Biochemist: The target is adenosylmethionine decarboxylase from Chloroflexota: MLHVMLDLYGCNAELLADEALLRQVLNEYPTRIGMVKVSPVELRDIKTSNPLDDGFSGFVIIATSHISLHAWPPYGMVNIDIFSCEDFDAQETIIYAQTMFQTDDVEIHAVERALRSPRMSTKLAMQR

The starting minibinder is: RDNDSAEVLLAFIQLARELAESGDPRRRAAGRRLLRQALDQTREFRASGVPIDEFLEEFAREASEIDPEIGREFEEEAREAR

Here is the predicted structure of the unmutated complex.
Amino acid sequence: MLHVMLDLYGCNAELLADEALLRQVLNEYPTRIGMVKVSPVELRDIKTSNPLDDGFSGFVIIATSHISLHAWPPYGMVNIDIFSCEDFDAQETIIYAQTMFQTDDVEIHAVERALRSPRMSTKLAMQR
Amino acid sequence: RDNDSAEVLLAFIQLARELAESGDPRRRAAGRRLLRQALDQTREFRASGVPIDEFLEEFAREASEIDPEIGREFEEEAREAR
């Protein structure tokens, strides 16, 4: 199961504070990367005693896992997690995020998880 | 198509190429950083036993068009996998 993590930097703070934009992103992201949304989007406006920690946290459930985001307007940063056991469009995953948040400054991480699951064990055994 | 880990790595490399071909020096630098991230991620997947070895020659060809030094490091990974 592949877990892709994007950290976007240098984002416009007004875009990251725009709840309607963030909800649009969570609604559209599944279709953009070839996934099927199976829940309404959940998005929370997070306010704390420190305004530098203000932001949004949200997710959408897809048929095989989820897409989540955390937006940090004071830092110009957004964290995006895509976790799925089905194929998804990797290039569109990155390009859509860069387009919607208007930045070229992307940190990218990927992890193959659940390597001991019955689903993965046959695949790894065949490679050995 | 049926190897998500390899497809993600190729997507990193292809995006790195688009950035590296920019007229903007900052975008070119971002492209080379992303290509280095793709190499590091390739090494991590191989160390974890993720089955990407059949794609390493393609990664090396793509990377060499962007940065010959990083391309040679991908070629070294491909040779070690044989």

Structural biologist: Every structure and binding outcome we discuss is a computational prediction, not a measurement.

Biochemist: What do the binder swaps V8L and L19M do?

Structural biologist: They are predicted to stabilize the complex, so this design becomes the template, the best so far, on which further swaps are made. In the binder's first helix, Leu8 keeps valine's contacts with target Leu2 and Ala90 and also reaches Val4. Binder Met19 rests against target Asp104, as leucine does. The longer Leu8 may fill a hydrophobic patch more fully, but this design cannot separate the two swaps.

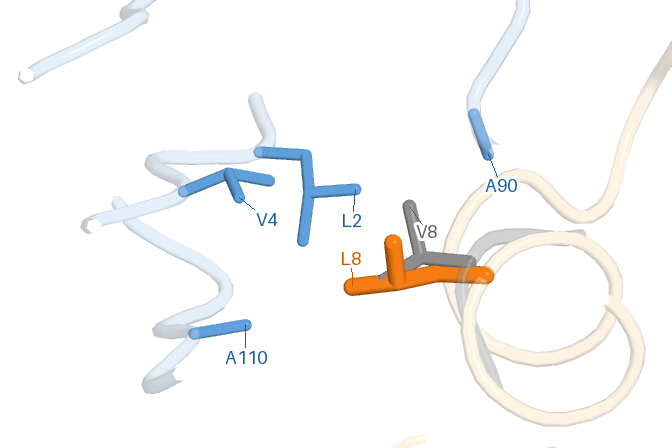
V8L beside target Leu2, Val4 and Ala90, with the old side chain gray, the new one orange and target residues blue. These views use one predicted model apiece and draw its polar contacts as dashes; the text goes by what most predictions agree on, which may be fewer bonds.

Biochemist: What about Q37E and Q41K, in the second helix?

Structural biologist: That design is expected to be a much weaker binder, so the template stays. The binder's Gln37 hydrogen-bonds to the backbone of target Val106 and Ile108, and its Gln41 to that of target Ala110. The new design cannot be placed reliably on the target. An amide both donates and accepts hydrogen bonds, which probably suits this strand better than either charged group.

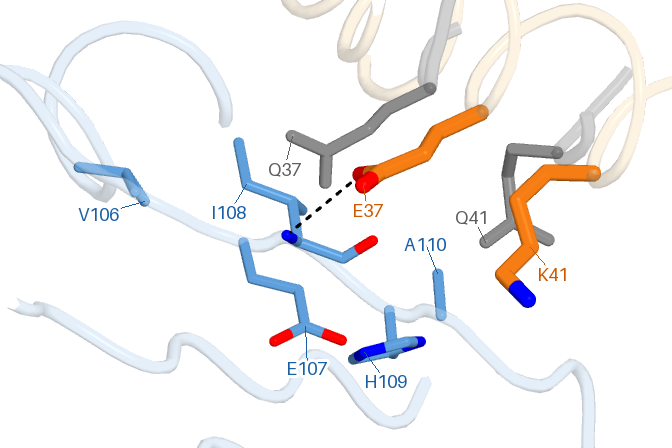
Q37E and Q41K along the target strand from Val106 to Ala110.

Biochemist: And R33Q with F45V?

Structural biologist: The predicted effect is strongly negative, and neither is kept. In the template, Arg33 forms a salt bridge with target Asp105, while Phe45 lies against target Ala110 and Val111. No dependable binding geometry emerges after the swaps. Losing the charge, the large ring or both could be responsible.

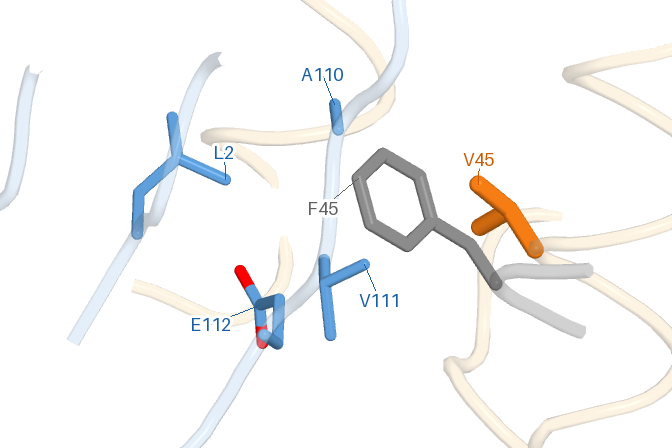
F45V with target Leu2, Ala110, Val111 and Glu112.

Biochemist: How do S5A and E7L fare in the first helix?

Structural biologist: Predicted affinity is essentially unchanged, and the template stays. Binder Ser5 hydrogen-bonds to target Glu112, which alanine only grazes. Binder position 7 hardly reaches target Ala90 with either side chain, and binder Phe45 gains contact with target Leu2. The serine's hydrogen bond seems dispensable, at least in this combination.

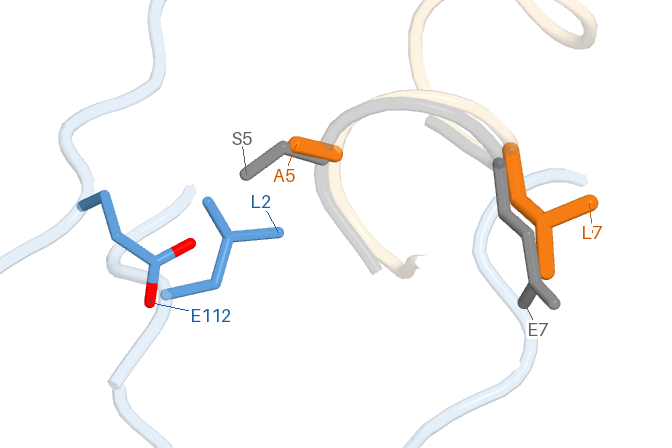
S5A and E7L with target Leu2 and Glu112.

Biochemist: What does F45L do alone?

Structural biologist: It is expected to reduce affinity sharply, so binder Phe45 remains. Its ring covers target Ala110 and Val111, whereas the leucine design has no trustworthy bound arrangement. Leucine is also hydrophobic, so I infer that this stretch of strand favors the ring's size or flat shape.

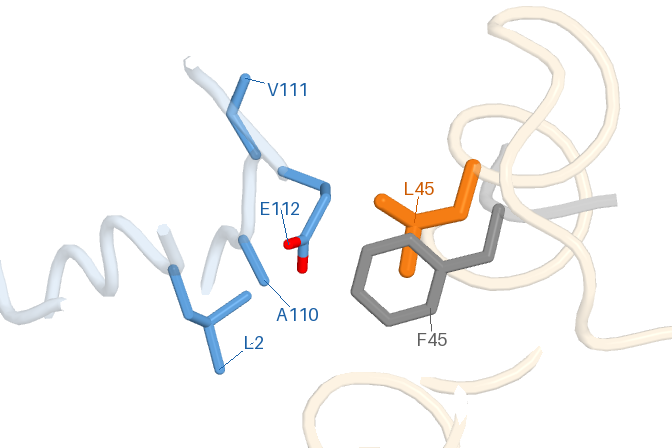
F45L beside target Ala110 and Val111.

Biochemist: Suppose the design carries D4Y and A11L.

Structural biologist: The pair is predicted to destabilize the complex greatly and is dropped. Binder Asp4 forms a salt bridge with target Lys123 but sits near the like charge of target Asp87. Binder Ala11 nestles against Ala90 and Gln91 on a target helix. Either larger replacement might crowd the interface, though the new model is too uncertain to show it.

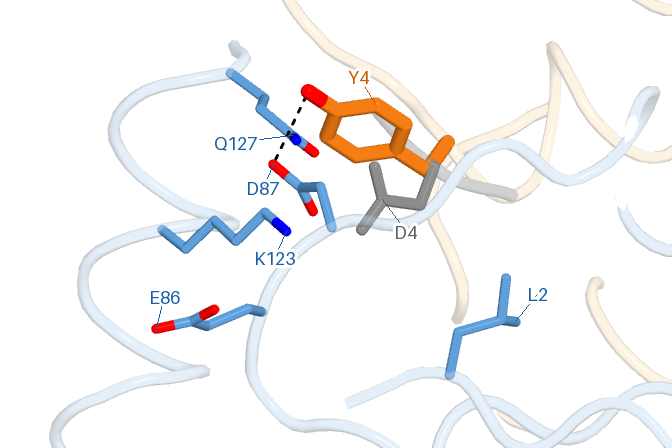
D4Y with target Leu2, Asp87 and Lys123.

Biochemist: What about E7F, L15I and A30V together?

Structural biologist: This is expected to be a weaker binder, and the template stays. Binder position 7 still only brushes target Ala90, and Ile15 retains leucine's contacts with target Ile94 and Ile95. In the binder's second helix, Ala30 rests on target Asp104, but valine merely skims Asp104 and Asp105. Binder Gln37 also loses its hydrogen bond to the backbone of target Val106. Isoleucine and valine branch close to the backbone and may fit these helices less well, but no single swap can be blamed.

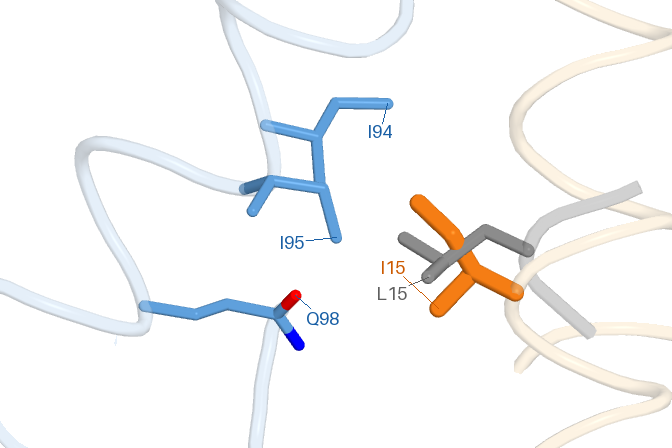
L15I beside target Ile94, Ile95 and Gln98.

Biochemist: And D4Q by itself?

Structural biologist: It is expected to enhance affinity and joins the template. Binder position 4 gives up its salt bridge with target Lys123, but no longer puts a negative charge near target Asp87. The glutamine contacts target Leu2 and hydrogen-bonds to the backbone of target Phe88, while binder Phe45 also reaches Leu2. Less repulsion and the new contacts plausibly outweigh the lost bridge.

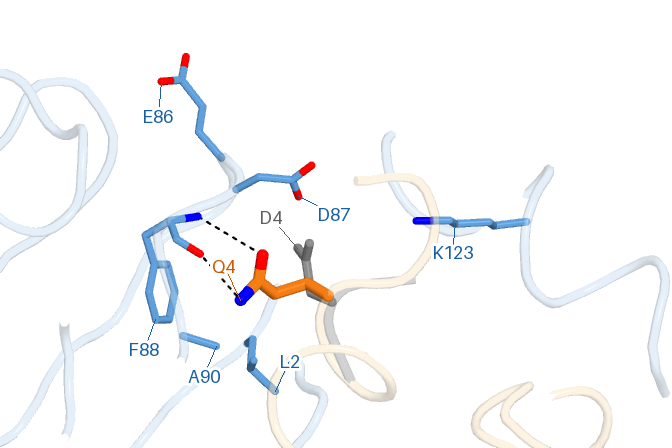
D4Q among target Leu2, Asp87, Phe88 and Lys123.

Biochemist: What happens with M19L and A30N?

Structural biologist: The predicted effect is negative, so the pair is set aside. Binder position 19 stays against target Asp104, while position 30 shifts from target Asp104 to Asp105. Along the binder's first helix, Gln4 gains contact with target Asp87 and Phe88, and Gln14 hydrogen-bonds to target Gln91. However, binder Ala11 loses target Ala90 and binder Leu15 loses target Ile94, which may mean the helix sits less snugly.

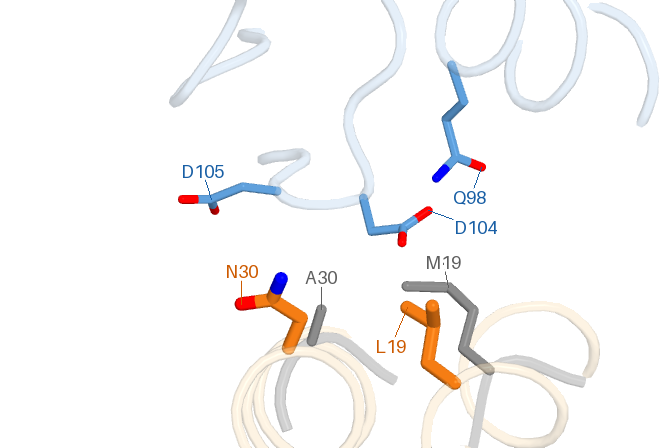
A30N and M19L with target Gln98, Asp104 and Asp105.

Biochemist: How about R1E, L34I and F45L?

Structural biologist: They are predicted to destabilize the complex, and none carries forward. At the binder's N-terminus, Arg1 forms a salt bridge with target Asp87, whereas glutamate finds no lasting partner. In the second helix, binder Leu34 presses on target Ile108, but isoleucine only grazes it and Val106. Binder Leu45 keeps target Val111 while losing Leu2 and Ala110. Elsewhere, binder Gln41 shifts its packing from target Ala110 to His109, and binder Gln14 gains a hydrogen bond to target Gln91. Thinner hydrophobic packing and the lost bridge could both contribute.

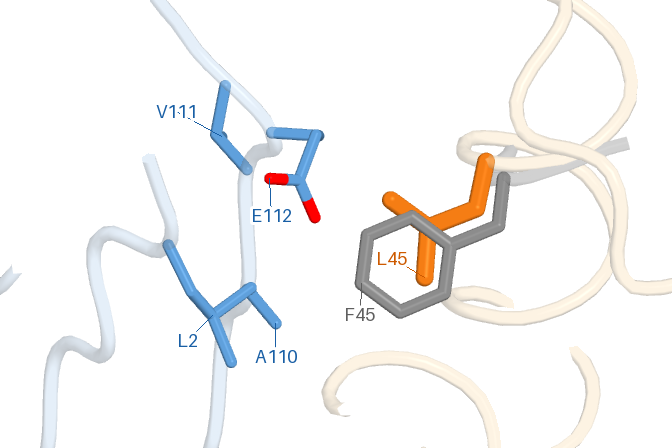
F45L with target Leu2, Ala110 and Val111.

Biochemist: What does M19L do on its own?

Structural biologist: It is expected to reduce affinity, so binder Met19 stays. Both side chains touch target Asp104, and binder Gln4 even gains contact with target Asp87 and Phe88. The contacts do not explain the preference for methionine.

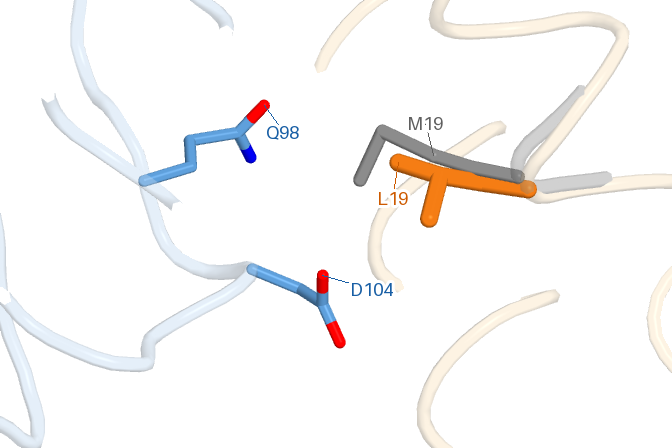
M19L beside target Gln98 and Asp104.

Biochemist: And A11Q with L15M?

Structural biologist: That design is expected to be a far weaker binder and is not kept. Binder Gln11 retains alanine's contacts with target Ala90 and Gln91 and adds hydrogen bonds to them, while position 15 still meets target Ile94. But the backbone partner of binder Gln4 switches from target Phe88 to Glu86, binder Leu8 loses target Ala90, and binder Met19 loses target Asp104. Binder Asp24 also comes near that negative charge. The swaps may push the helix out of place, costing more than the new hydrogen bonds return.

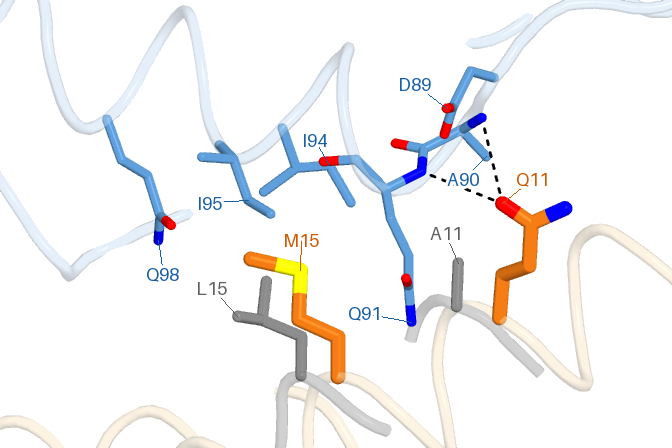
A11Q and L15M with target Ala90, Gln91 and Ile94.

Biochemist: What about A30N alone?

Structural biologist: The predicted effect is about neutral, and the template stays. Like alanine, binder Asn30 contacts target Asp104, and it also reaches Asp105. That extra contact brings no evident benefit.

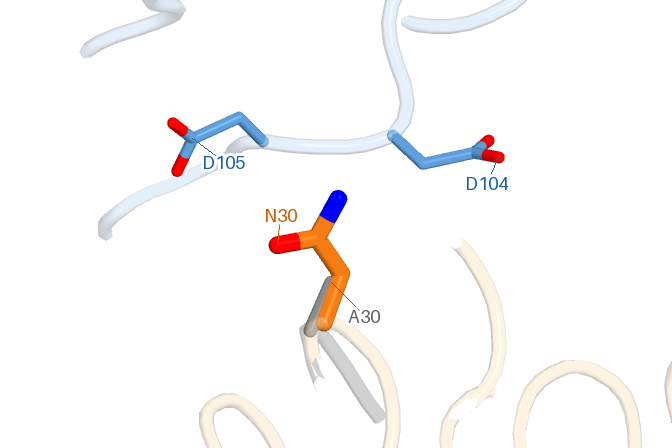
A30N beside target Asp104 and Asp105.

Biochemist: What if D2N and F12M accompany A30N?

Structural biologist: Together they are predicted to stabilize the complex greatly, and this becomes the template. In the binder's N-terminal loop, Asp2 has no steady partner, and asparagine just brushes target Gln127. In the first helix, binder Phe12 contacts target Ile94 and Ile108, while methionine keeps only Ile108. Binder Asn30 again meets target Asp104 and Asp105. Since A30N alone is neutral, the gain probably needs at least one of the other swaps. Flexible methionine may fit better, or removing a negative charge may help near an acidic surface, but the contacts do not settle it.

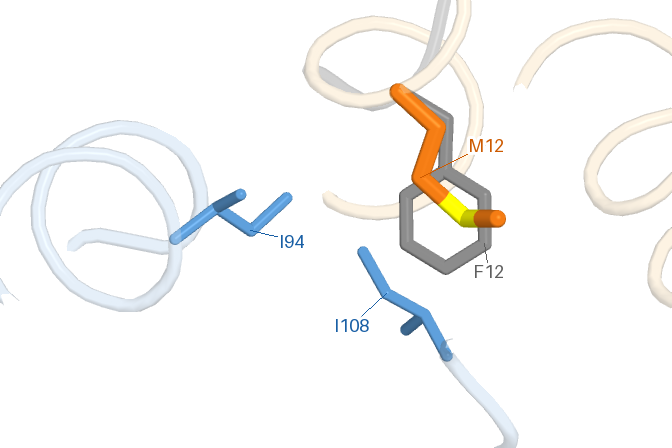
F12M with target Ile94 and Ile108.

Biochemist: How do R27Q and F45K fare?

Structural biologist: They are expected to reduce affinity substantially, so the template stays. In the binder's second helix, Gln27 still touches target Asp104, but a hydrogen bond replaces arginine's salt bridge. Binder Lys45 trades the ring's packing on target Leu2, Ala110 and Val111 for a salt bridge with Glu112 and a hydrogen bond to the Ala110 backbone. Binder Gln41 loses its hold on target Ala110, and binder Asn30 loses target Asp104. The new polar contacts apparently cannot make up for these losses.

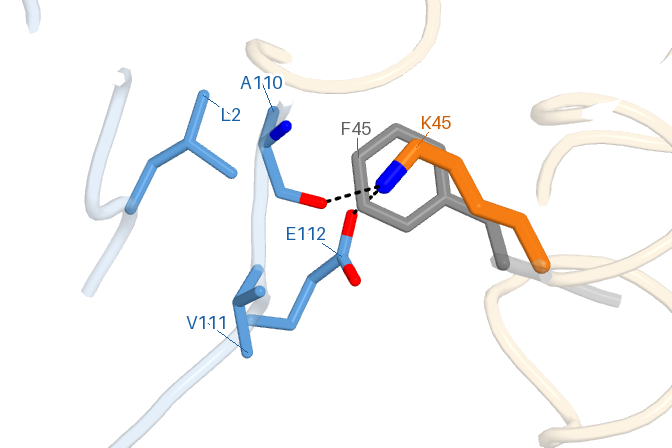
F45K among target Leu2, Ala110, Val111 and Glu112.

Biochemist: And Q4D, A11L and V50K?

Structural biologist: The predicted effect is strongly negative, and none is kept. In the template, Gln4 engages target Leu2 and Phe88, Ala11 sits against target Ala90 and Gln91, and the loop residue Val50 touches target Glu112. The new design has no reliable placement. Renewed repulsion from target Asp87, crowding at binder position 11 and loss of the valine's packing are all possible causes.

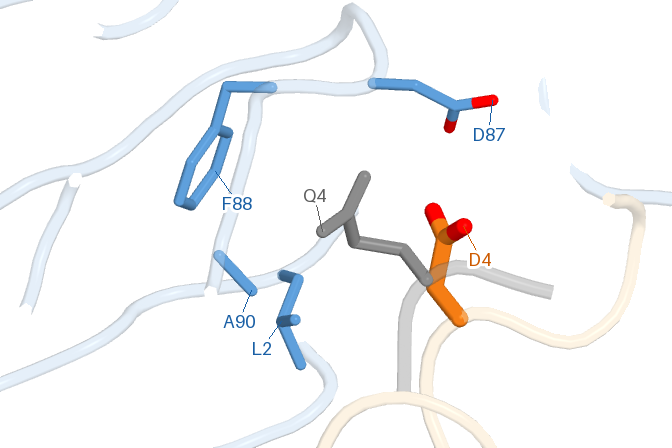
Q4D with target Leu2, Asp87 and Phe88.

Biochemist: Which design comes out best overall?

Structural biologist: The one carrying D2N, D4Q, V8L, F12M, L19M and A30N. Its interface is confidently modelled, and it is expected to be a much stronger binder than the start: RNNQSAELLLAMIQLAREMAESGDPRRRANGRRLLRQALDQTREFRASGVPIDEFLEEFAREASEIDPEIGREFEEEAREAR

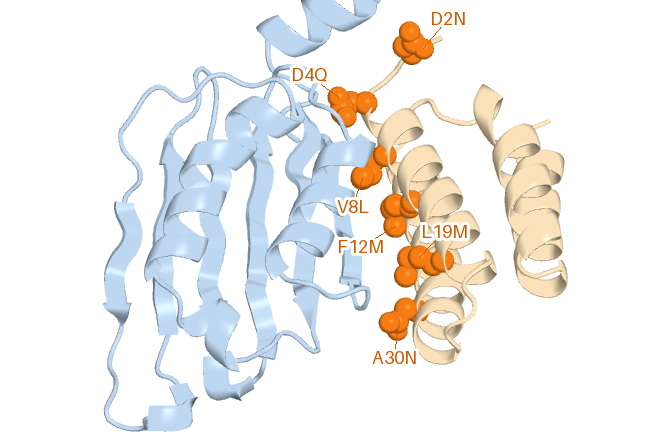
The whole final complex, with the target pale blue, the binder pale orange and side chains that differ from the start as orange spheres.

Biochemist: So what does this target want from a binder?

Structural biologist: The predictions favor hydrophobic packing flanked by well-placed polar groups. On the binder's first helix, that means neutral Gln4 for the backbone of target Phe88, Leu8 against target Leu2 and Ala90, a small Ala11, Met12 against target Ile108, Leu15 against target Ile94, and methionine over leucine at 19. Of these, only positions 4 and 19 have support from single swaps.

On the second helix, the clearest preference is for the ring of binder Phe45 over target Leu2, Ala110 and Val111. Combined swaps also suggest keeping binder Leu34 on target Ile108, binder Gln37 and Gln41 along the strand's backbone, and binder Arg27 and Arg33 opposite target Asp104 and Asp105.

The predictions argue against a negative charge at binder position 4 and a smaller side chain at 45. More tentatively, they disfavor bulk at 11 and charged residues at 37, 41 and 45.